Designing a minibinder against a Staphylococcaceae DUF1492 protein

A helical tyrosine, flanked by isoleucines and acidic side chains, marks the middle of this site on a DUF1492 domain-containing protein from Staphylococcaceae. The binder is an 82-residue helical miniprotein. All structures and outcomes here are predictions from a structural model, and none has been verified by measurement.

Target sequence: MSEVKDYLNSIRYTEQEIKSYVQQKEQLKDSLYIKTSTLREDKVQESGGKYDDKYIKYIELCEHINDKIDDLFDLKLTISNEIDKIENPERRLLLRLRYINLLSFEQIAVQMGYEIRNIHRIHGNALSDFETCHEMSVKVV

Starting binder: SKREKRKELAKEFKKVIRKIFKMVLKIAEKSDDEEDDEKIDKALDAAFYTVDKVGFSSADREAALELLEAILKDLEEIAENN

The predicted pose of the binder on its target:
Amino acid sequence: MSEVKDYLNSIRYTEQEIKSYVQQKEQLKDSLYIKTSTLREDKVQESGGKYDDKYIKYIELCEHINDKIDDLFDLKLTISNEIDKIENPERRLLLRLRYINLLSFEQIAVQMGYEIRNIHRIHGNALSDFETCHEMSVKVV
Amino acid sequence: SKREKRKELAKEFKKVIRKIFKMVLKIAEKSDDEEDDEKIDKALDAAFYTVDKVGFSSADREAALELLEAILKDLEEIAENN
């Protein structure tokens, strides 16, 4: 049960990682701007290597972010397909809203027209259905 | 794969960036002419724009590499004339 929840939460965790890397990218971007006058003032011959290294680090960070974004899309597609195997439409919808769309239980309650206690009950049943329909032990390999 | 192609293009980006900065330093060491400084600043602005705005979407990466190579060619011409 908590293993299923941890697996389904991987989308949220990956999105938070990407957000953190994007913030890091934006901070590094501010250091890339350089003028020729600055290059001339720096009398160390390796100073040019210092400035191209900043561009290199920026490109590498962008590549890392792109890898994480690709991972996120693959993960969302995989989890979406696994949710779709659940027969109960209410349980499918709840899992999609919670784990793909990342809504709070309060937001889900409003959208589905249920009291929050009923949302938690449907959620528990939905996790059980997910575990039953999805071969969790096989996918851990 | 898409990831392998993206990574290969990123390696070419890094190579061209290193060449651009080597050429900028070569020009700056040979000349402190204000006209050359303006050309270098425009080239650096274009490189920054290319890396920042056209960046690393799969379709845009090949176009961005072509732009960086064009910037490098312009800088090589400036260096040759000095």
């Amino acid at each position: 049960m908590s293993e299923v929840k941890d697996y389904l939460n991987s989308i949220r965790y990956t999105e938070q990682e990407i957000k953190s890397y994007v913030q890091q990218k934006e901070q590094l971007k501010d250091s890339l701007y350089i003028k020729t006058s600055t290059l001339r003032e720096d009398k160390v011959q390796e100073s040019g290597g210092k400035y191209d290294d900043k561009y290199i680090k920026y490109i590498e960070l962008c590549e890392h972010i792109n890898d994480k974004i690709d991972d996120l899309f693959d993960l969302k597609l995989t989890i979406s397909n696994e949710i779709d195997k659940i027969e109960n439409p209410e349980r499918r919808l709840l899992l999609r809203l919670r784990y793909i769309n990342l809504l709070s239980f309060e937001q889900i309650a409003v959208q589905m027209g249920y009291e929050i206690r009923n949302i938690h009950r449907i959620h528990g049943n939905a996790l059980s259905d997910f575990e039953t329909c999805h071969e969790m032990s096989v996918k851990v390999v | 794969s898409k990831r392998e192609k993206r990574k290969e293009l990123a390696k070419e980006f890094k190579k061209v960036i290193r060449k651009i900065f080597k050429m900028v330093l070569k020009i700056a060491e040979k000349s402190d002419d204000e006209e050359d400084d303006e050309k270098i600043d425009k080239a650096l602005d274009a490189a920054f724009y290319t890396v920042d705005k056209v960046g690393f979407s799969s379709a845009d990466r090949e176009a961005a590499l072509e732009l960086l190579e064009a910037i490098l060619k312009d800088l090589e011409e400036i260096a040759e004339n000095n």

Every swap is made in the binder. Each variant is built on the reference, the best design so far, and compared with it.

Problem: How should the variant with lysine in place of Arg6 rank against the reference in predicted binding?

Solution: Below the reference. From the first helix, Arg6 forms salt bridges with the target's Glu63, Asp67 and Asp70 and rests against Asn66. Lysine keeps only Asp70. Arginine's broad guanidinium group probably spans this acidic cluster better than a single amine can.

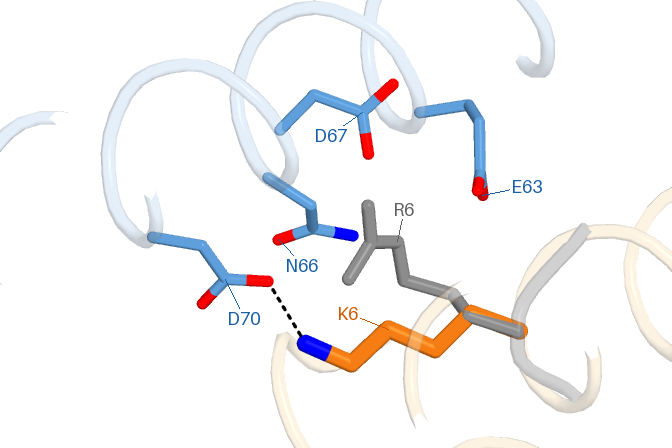
Lysine in place of Arg6 near the target's Glu63, Asn66, Asp67 and Asp70, with the old side chain gray, the new one orange and target residues blue. Dashes in these pictures mark polar contacts in a single prediction; the text counts only contacts that most of the models share.

Problem: How would lysine in place of Arg6, histidine in place of Arg18 and lysine in place of Asp37 change the predicted interaction?

Solution: They would weaken it greatly. Lys6 again keeps only the target's Asp70. His18 trades salt bridges with the target's Asp52 and Asp53 for a hydrogen bond to the former. On the second helix, Lys37 puts a positive charge beside the target's Arg40, formerly Asp37's partner. Poorer charge matching likely compounds the loss.

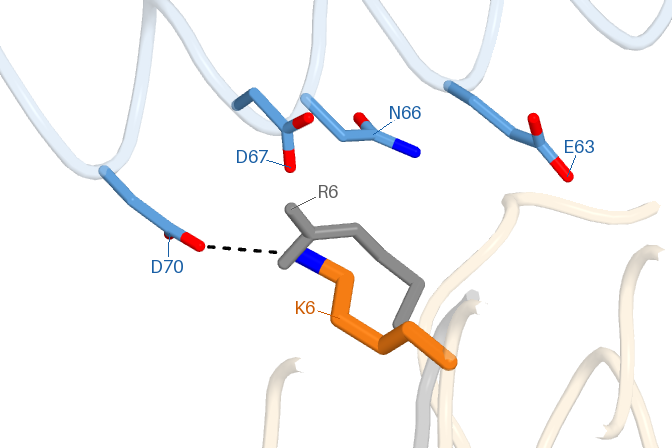
Lysine in place of Arg6, with the target's Glu63, Asn66, Asp67 and Asp70.

Problem: Judge the variant with tyrosine in place of Phe21: does predicted binding drop?

Solution: Yes, it drops. Phe21, on the first helix, nestles against the target's Tyr51, Asp52 and Tyr55. Tyrosine loses Tyr55 here, and its added hydroxyl may be awkward to accommodate.

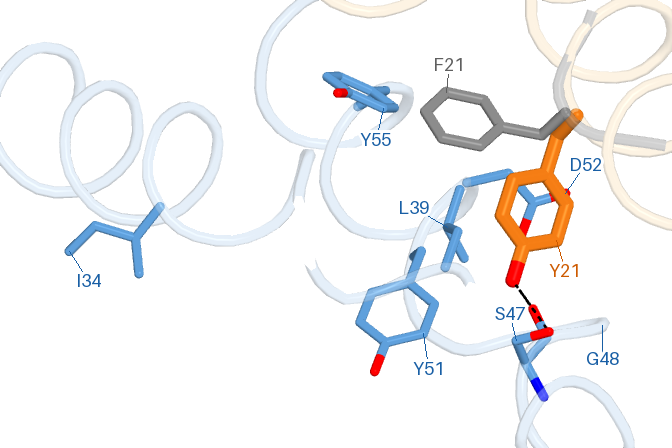
Tyrosine in place of Phe21, with the target's Ile34, Tyr51, Asp52 and Tyr55.

Problem: Where should the variant with proline in place of Ala28 rank?

Solution: Below the reference, in the model. Ala28, late in the first helix, makes a backbone hydrogen bond to the target's Arg40. Proline holds no lasting contact, and the binder docks differently, perhaps because proline distorts the helix.

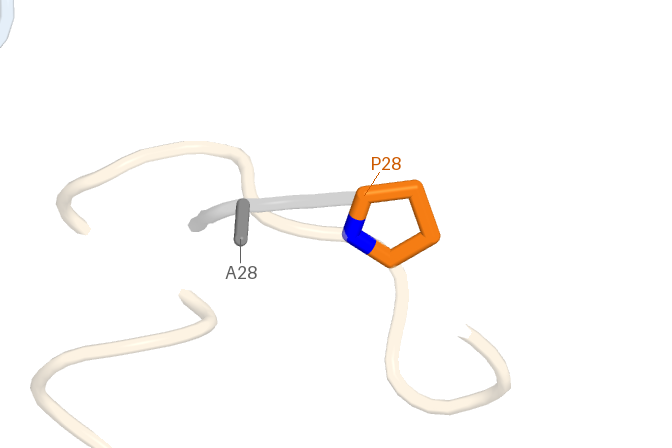
Proline in place of Ala28, with the old binder laid onto the new pose and no target residue near enough to draw.

Problem: How would tyrosine in place of Ile40, proline in place of Asp41 and glutamate in place of Phe56 change the interaction?

Solution: They are predicted to weaken it severely. In the reference, Ile40 touches the target's Thr36, Asp41 hydrogen-bonds to it, and the loop residue Phe56 covers the target's Ile59 and Cys62. The variant cannot be placed reliably, so its contacts are unknown. Proline within the second helix is a plausible, unproven cause.

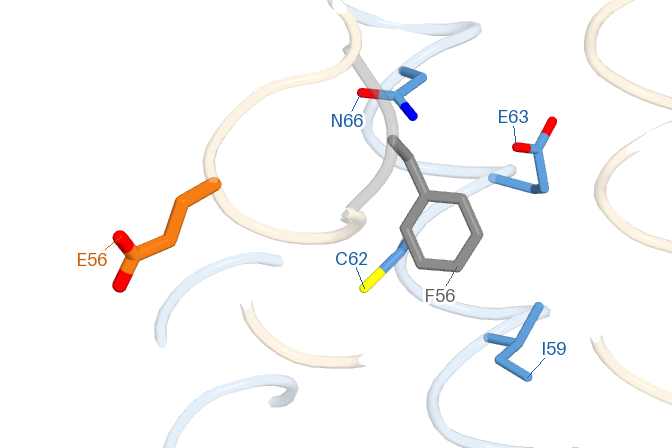
Glutamate in place of Phe56, laid onto the earlier pose beside the target's Ile59, Cys62, Glu63 and Asn66.

Problem: Judge glutamine in place of Phe21, isoleucine in place of Phe56 and methionine in place of Arg61: does predicted binding drop?

Solution: Yes, it drops. Gln21 hydrogen-bonds to the backbone of the target's Tyr51 but loses Tyr55. Ile56 holds no steady contact, and Met61, on the third helix, gives up a salt bridge with the target's Glu63. Any of these losses could contribute.

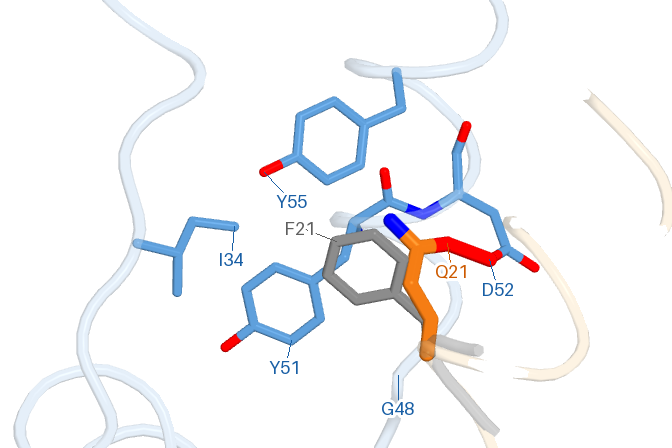
Glutamine in place of Phe21, with the target's Tyr51, Asp52 and Tyr55.

Problem: How should the variant with arginine in place of Phe48 rank in predicted binding?

Solution: Above the reference, which it replaces. On the second helix, Phe48 lies against the target's Lys29, Leu32 and Tyr55. Arginine keeps the latter two and exchanges Lys29 for Tyr33. It forms no salt bridge, so the gain may come from its long, flat-tipped side chain fitting against the tyrosines.

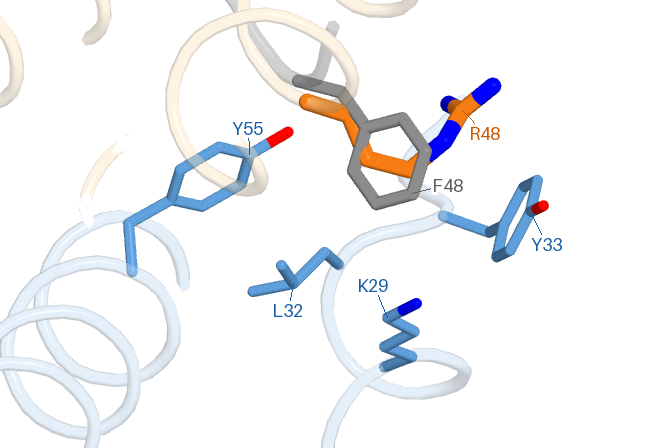
Arginine in place of Phe48, with the target's Lys29, Leu32, Tyr33 and Tyr55.

Problem: How would arginine in place of Glu8, glutamine in place of Asp41 and tyrosine in place of Arg61 change the predicted interaction?

Solution: They likely wouldn't change it, and the reference stays. Position 8 is out of contact, and position 61 only grazes the target. Gln41 preserves hydrogen bonding to the target's Thr36 and adds the backbone of Ile34, suggesting that a neutral polar group can serve here.

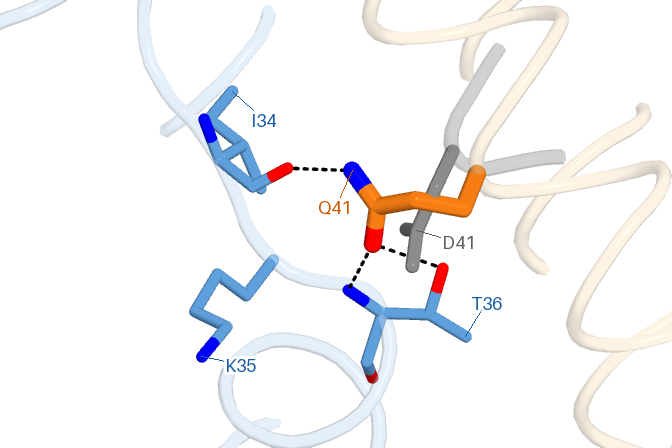
Glutamine in place of Asp41, with the target's Ile34, Lys35 and Thr36.

Problem: Judge glutamine in place of Leu44, leucine in place of Ala47 and tyrosine in place of Arg61: does predicted binding drop?

Solution: Yes, it drops. On the second helix, Gln44 replaces nonpolar contact with the target's Ile34 by a hydrogen bond to its backbone, while Leu47 presses more closely on the target's Tyr55. Tyr61 remains peripheral. Uncovering Ile34 may be costly, though crowding by Leu47 is also possible.

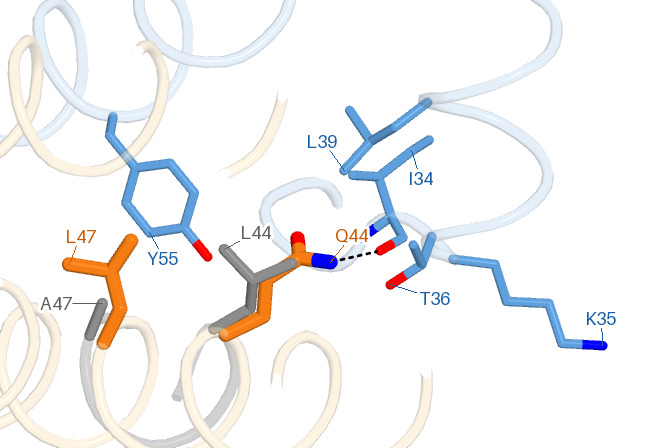
Glutamine in place of Leu44 and leucine in place of Ala47, with the target's Ile34, Thr36 and Tyr55.

Problem: Where should the variant with arginine in place of Leu25, tyrosine in place of Phe56 and glutamate in place of Arg61 rank?

Solution: Level with the reference in predicted binding, so nothing carries forward. Arg25, on the first helix, trades contact with the target's Leu39 and Gly48 for a salt bridge to its Asp52, possibly an even exchange. Positions 56 and 61 make little contact before or after.

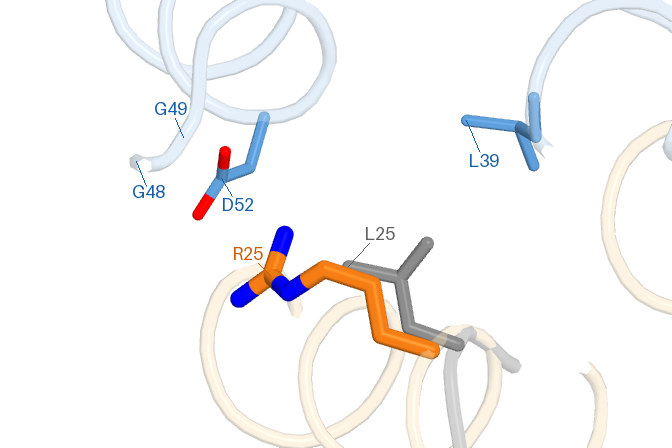
Arginine in place of Leu25, with the target's Leu39, Gly48 and Asp52.

Problem: How would lysine in place of Phe21 change the predicted interaction?

Solution: It would weaken it sharply. In this reference Phe21 also reaches the target's Ile34. Lysine loses both Ile34 and Tyr55, turning toward the target's Gly48 backbone. A flexible, charged chain seems a poor substitute for a ring between these hydrophobic groups.

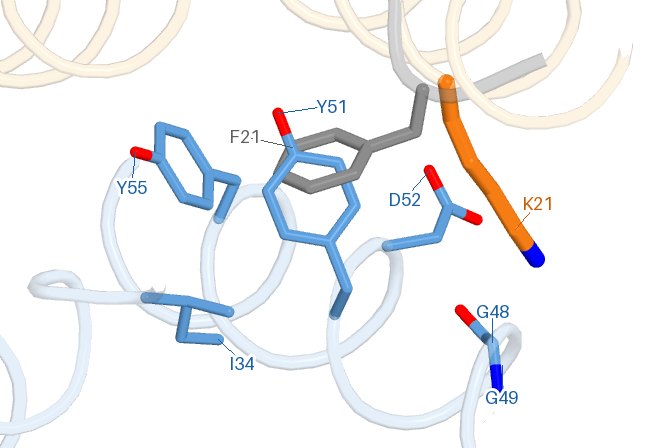
Lysine in place of Phe21, with the target's Ile34, Gly48, Tyr51, Asp52 and Tyr55.

Problem: Judge glutamine in place of Glu12, leucine in place of Ala28 and serine in place of Phe56: does predicted binding drop?

Solution: No, it climbs, and all three swaps enter the new reference. Leu28 keeps the backbone hydrogen bond to the target's Arg40 and extends over Thr36 and Leu39. Positions 12 and 56 have no steady contact either way. Added nonpolar burial is a reasonable explanation, but leucine is not tested alone.

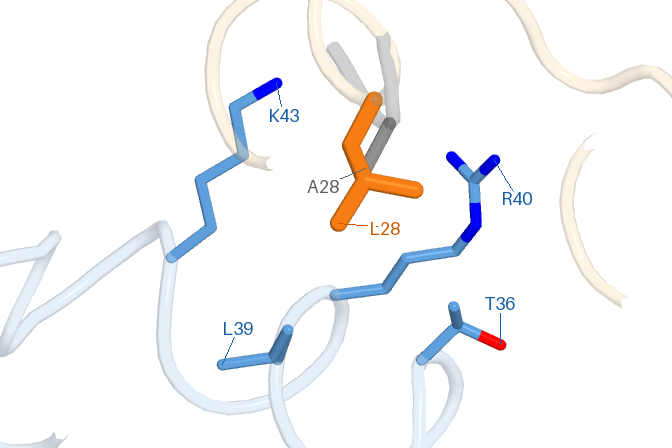
Leucine in place of Ala28, with the target's Thr36, Leu39, Arg40 and Lys43.

Problem: How should tyrosine in place of Phe21 rank against this new reference?

Solution: Below it, by prediction. This time tyrosine keeps the target's Tyr55 but loses Ile34. In both backgrounds, the hydroxyl appears to disturb the ring's fit.

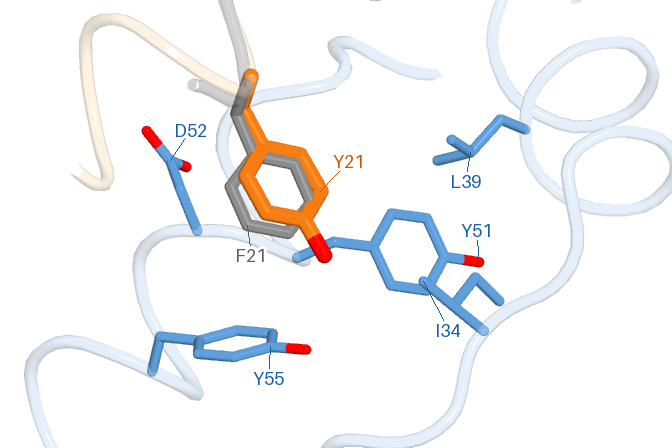
Tyrosine in place of Phe21, with the target's Ile34, Leu39, Tyr51, Asp52 and Tyr55.

Problem: How would isoleucine in place of Lys14, glutamine in place of Leu44 and valine in place of Asp52 change the predicted interaction?

Solution: They would weaken it. Ile14, on the first helix, keeps the target's Ile56 and Ile59 but loses the Glu60 salt bridge. Val52, on the second, gives up polar bonds to the target's Lys29 and Tyr58. Gln44 again forfeits nonpolar contact with the target's Ile34. Their separate costs are unknown.

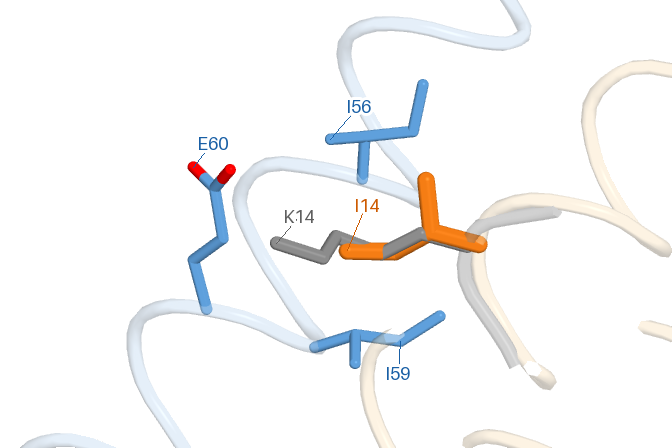
Isoleucine in place of Lys14, with the target's Ile56, Ile59 and Glu60.

Problem: Judge asparagine in place of Lys14, arginine in place of Phe21 and threonine in place of Ile40: does predicted binding drop?

Solution: Yes, steeply. Arg21 gains a salt bridge with the target's Asp52 but abandons Ile34 and Tyr55. The shorter Asn14 reaches only the target's Ile56, while Thr40 still touches the target's Thr36. The resemblance to Lys21 makes the lost ring the leading suspect.

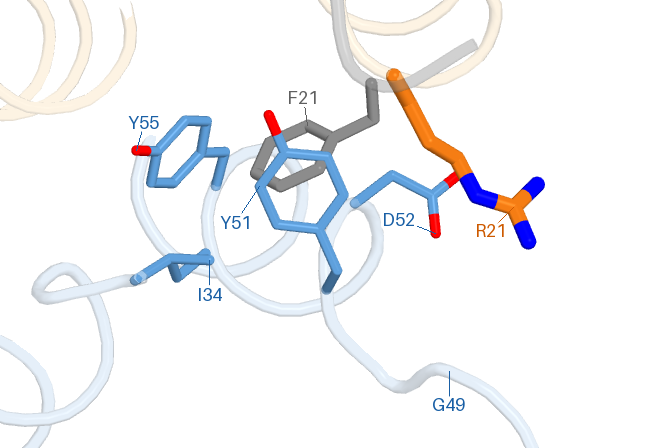
Arginine in place of Phe21, with the target's Ile34, Tyr51, Asp52 and Tyr55.

Problem: How should the variant with arginine in place of Lys7, glutamine in place of Lys14 and threonine in place of Asp52 rank in predicted binding?

Solution: Level with the reference, which stays. Arg7 loses salt bridges to the target's Glu63 and Asp67. Gln14 loses the target's Glu60 but still covers Ile56 and Ile59, and Thr52 rests against the target's Lys29 and Tyr58. These salt bridges appear dispensable, which adds suspicion to Gln44 in the earlier variants.

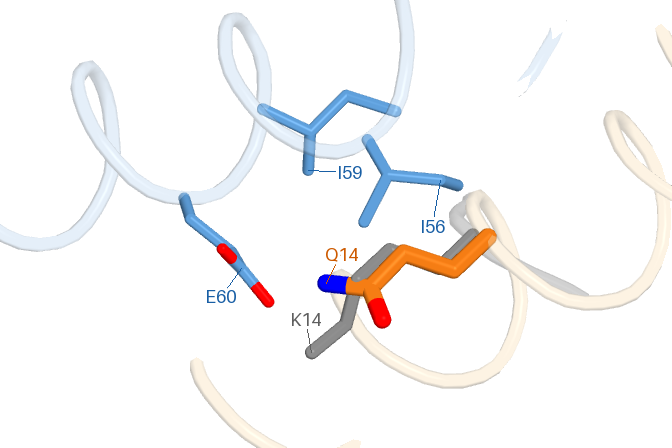
Glutamine in place of Lys14, with the target's Ile56, Ile59 and Glu60.

The best design overall carries Gln12, Leu28, Arg48 and Ser56. It has a confidently modelled interface and is predicted to bind better than the start.

Final binder: SKREKRKELAKQFKKVIRKIFKMVLKILEKSDDEEDDEKIDKALDAARYTVDKVGSSSADREAALELLEAILKDLEEIAENN

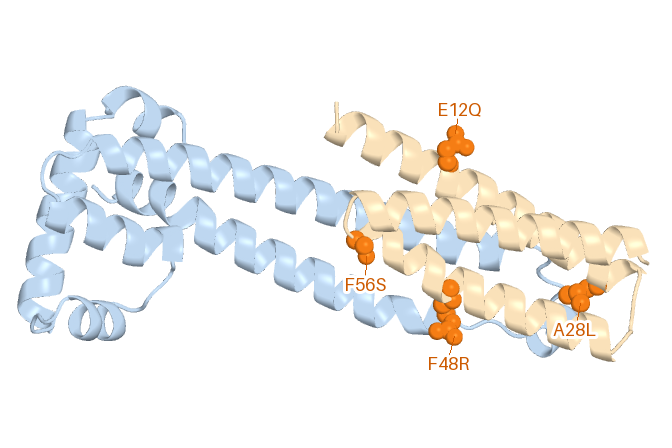
The final complex, with the target pale blue, the binder pale orange and side chains that differ from the start as orange spheres.

The predictions favor phenylalanine at binder position 21, among the target's Ile34, Tyr51 and Tyr55. They favor arginine at 6 for the acidic cluster around the target's Asp67, and arginine at 48 against its Leu32, Tyr33 and Tyr55. With less certainty, they support leucines at 28 and 44 over the target's Leu39 and Ile34, an acid at 37 facing its Arg40, and a hydrogen-bonding side chain at 41 for its Thr36. Binder positions 7, 14, 25, 52, 56 and 61 appear more forgiving. The predictions argue against proline in the contacting helices, positive charge beside the target's Arg40, and trading central nonpolar contacts for polar ones, even when a new hydrogen bond or salt bridge forms.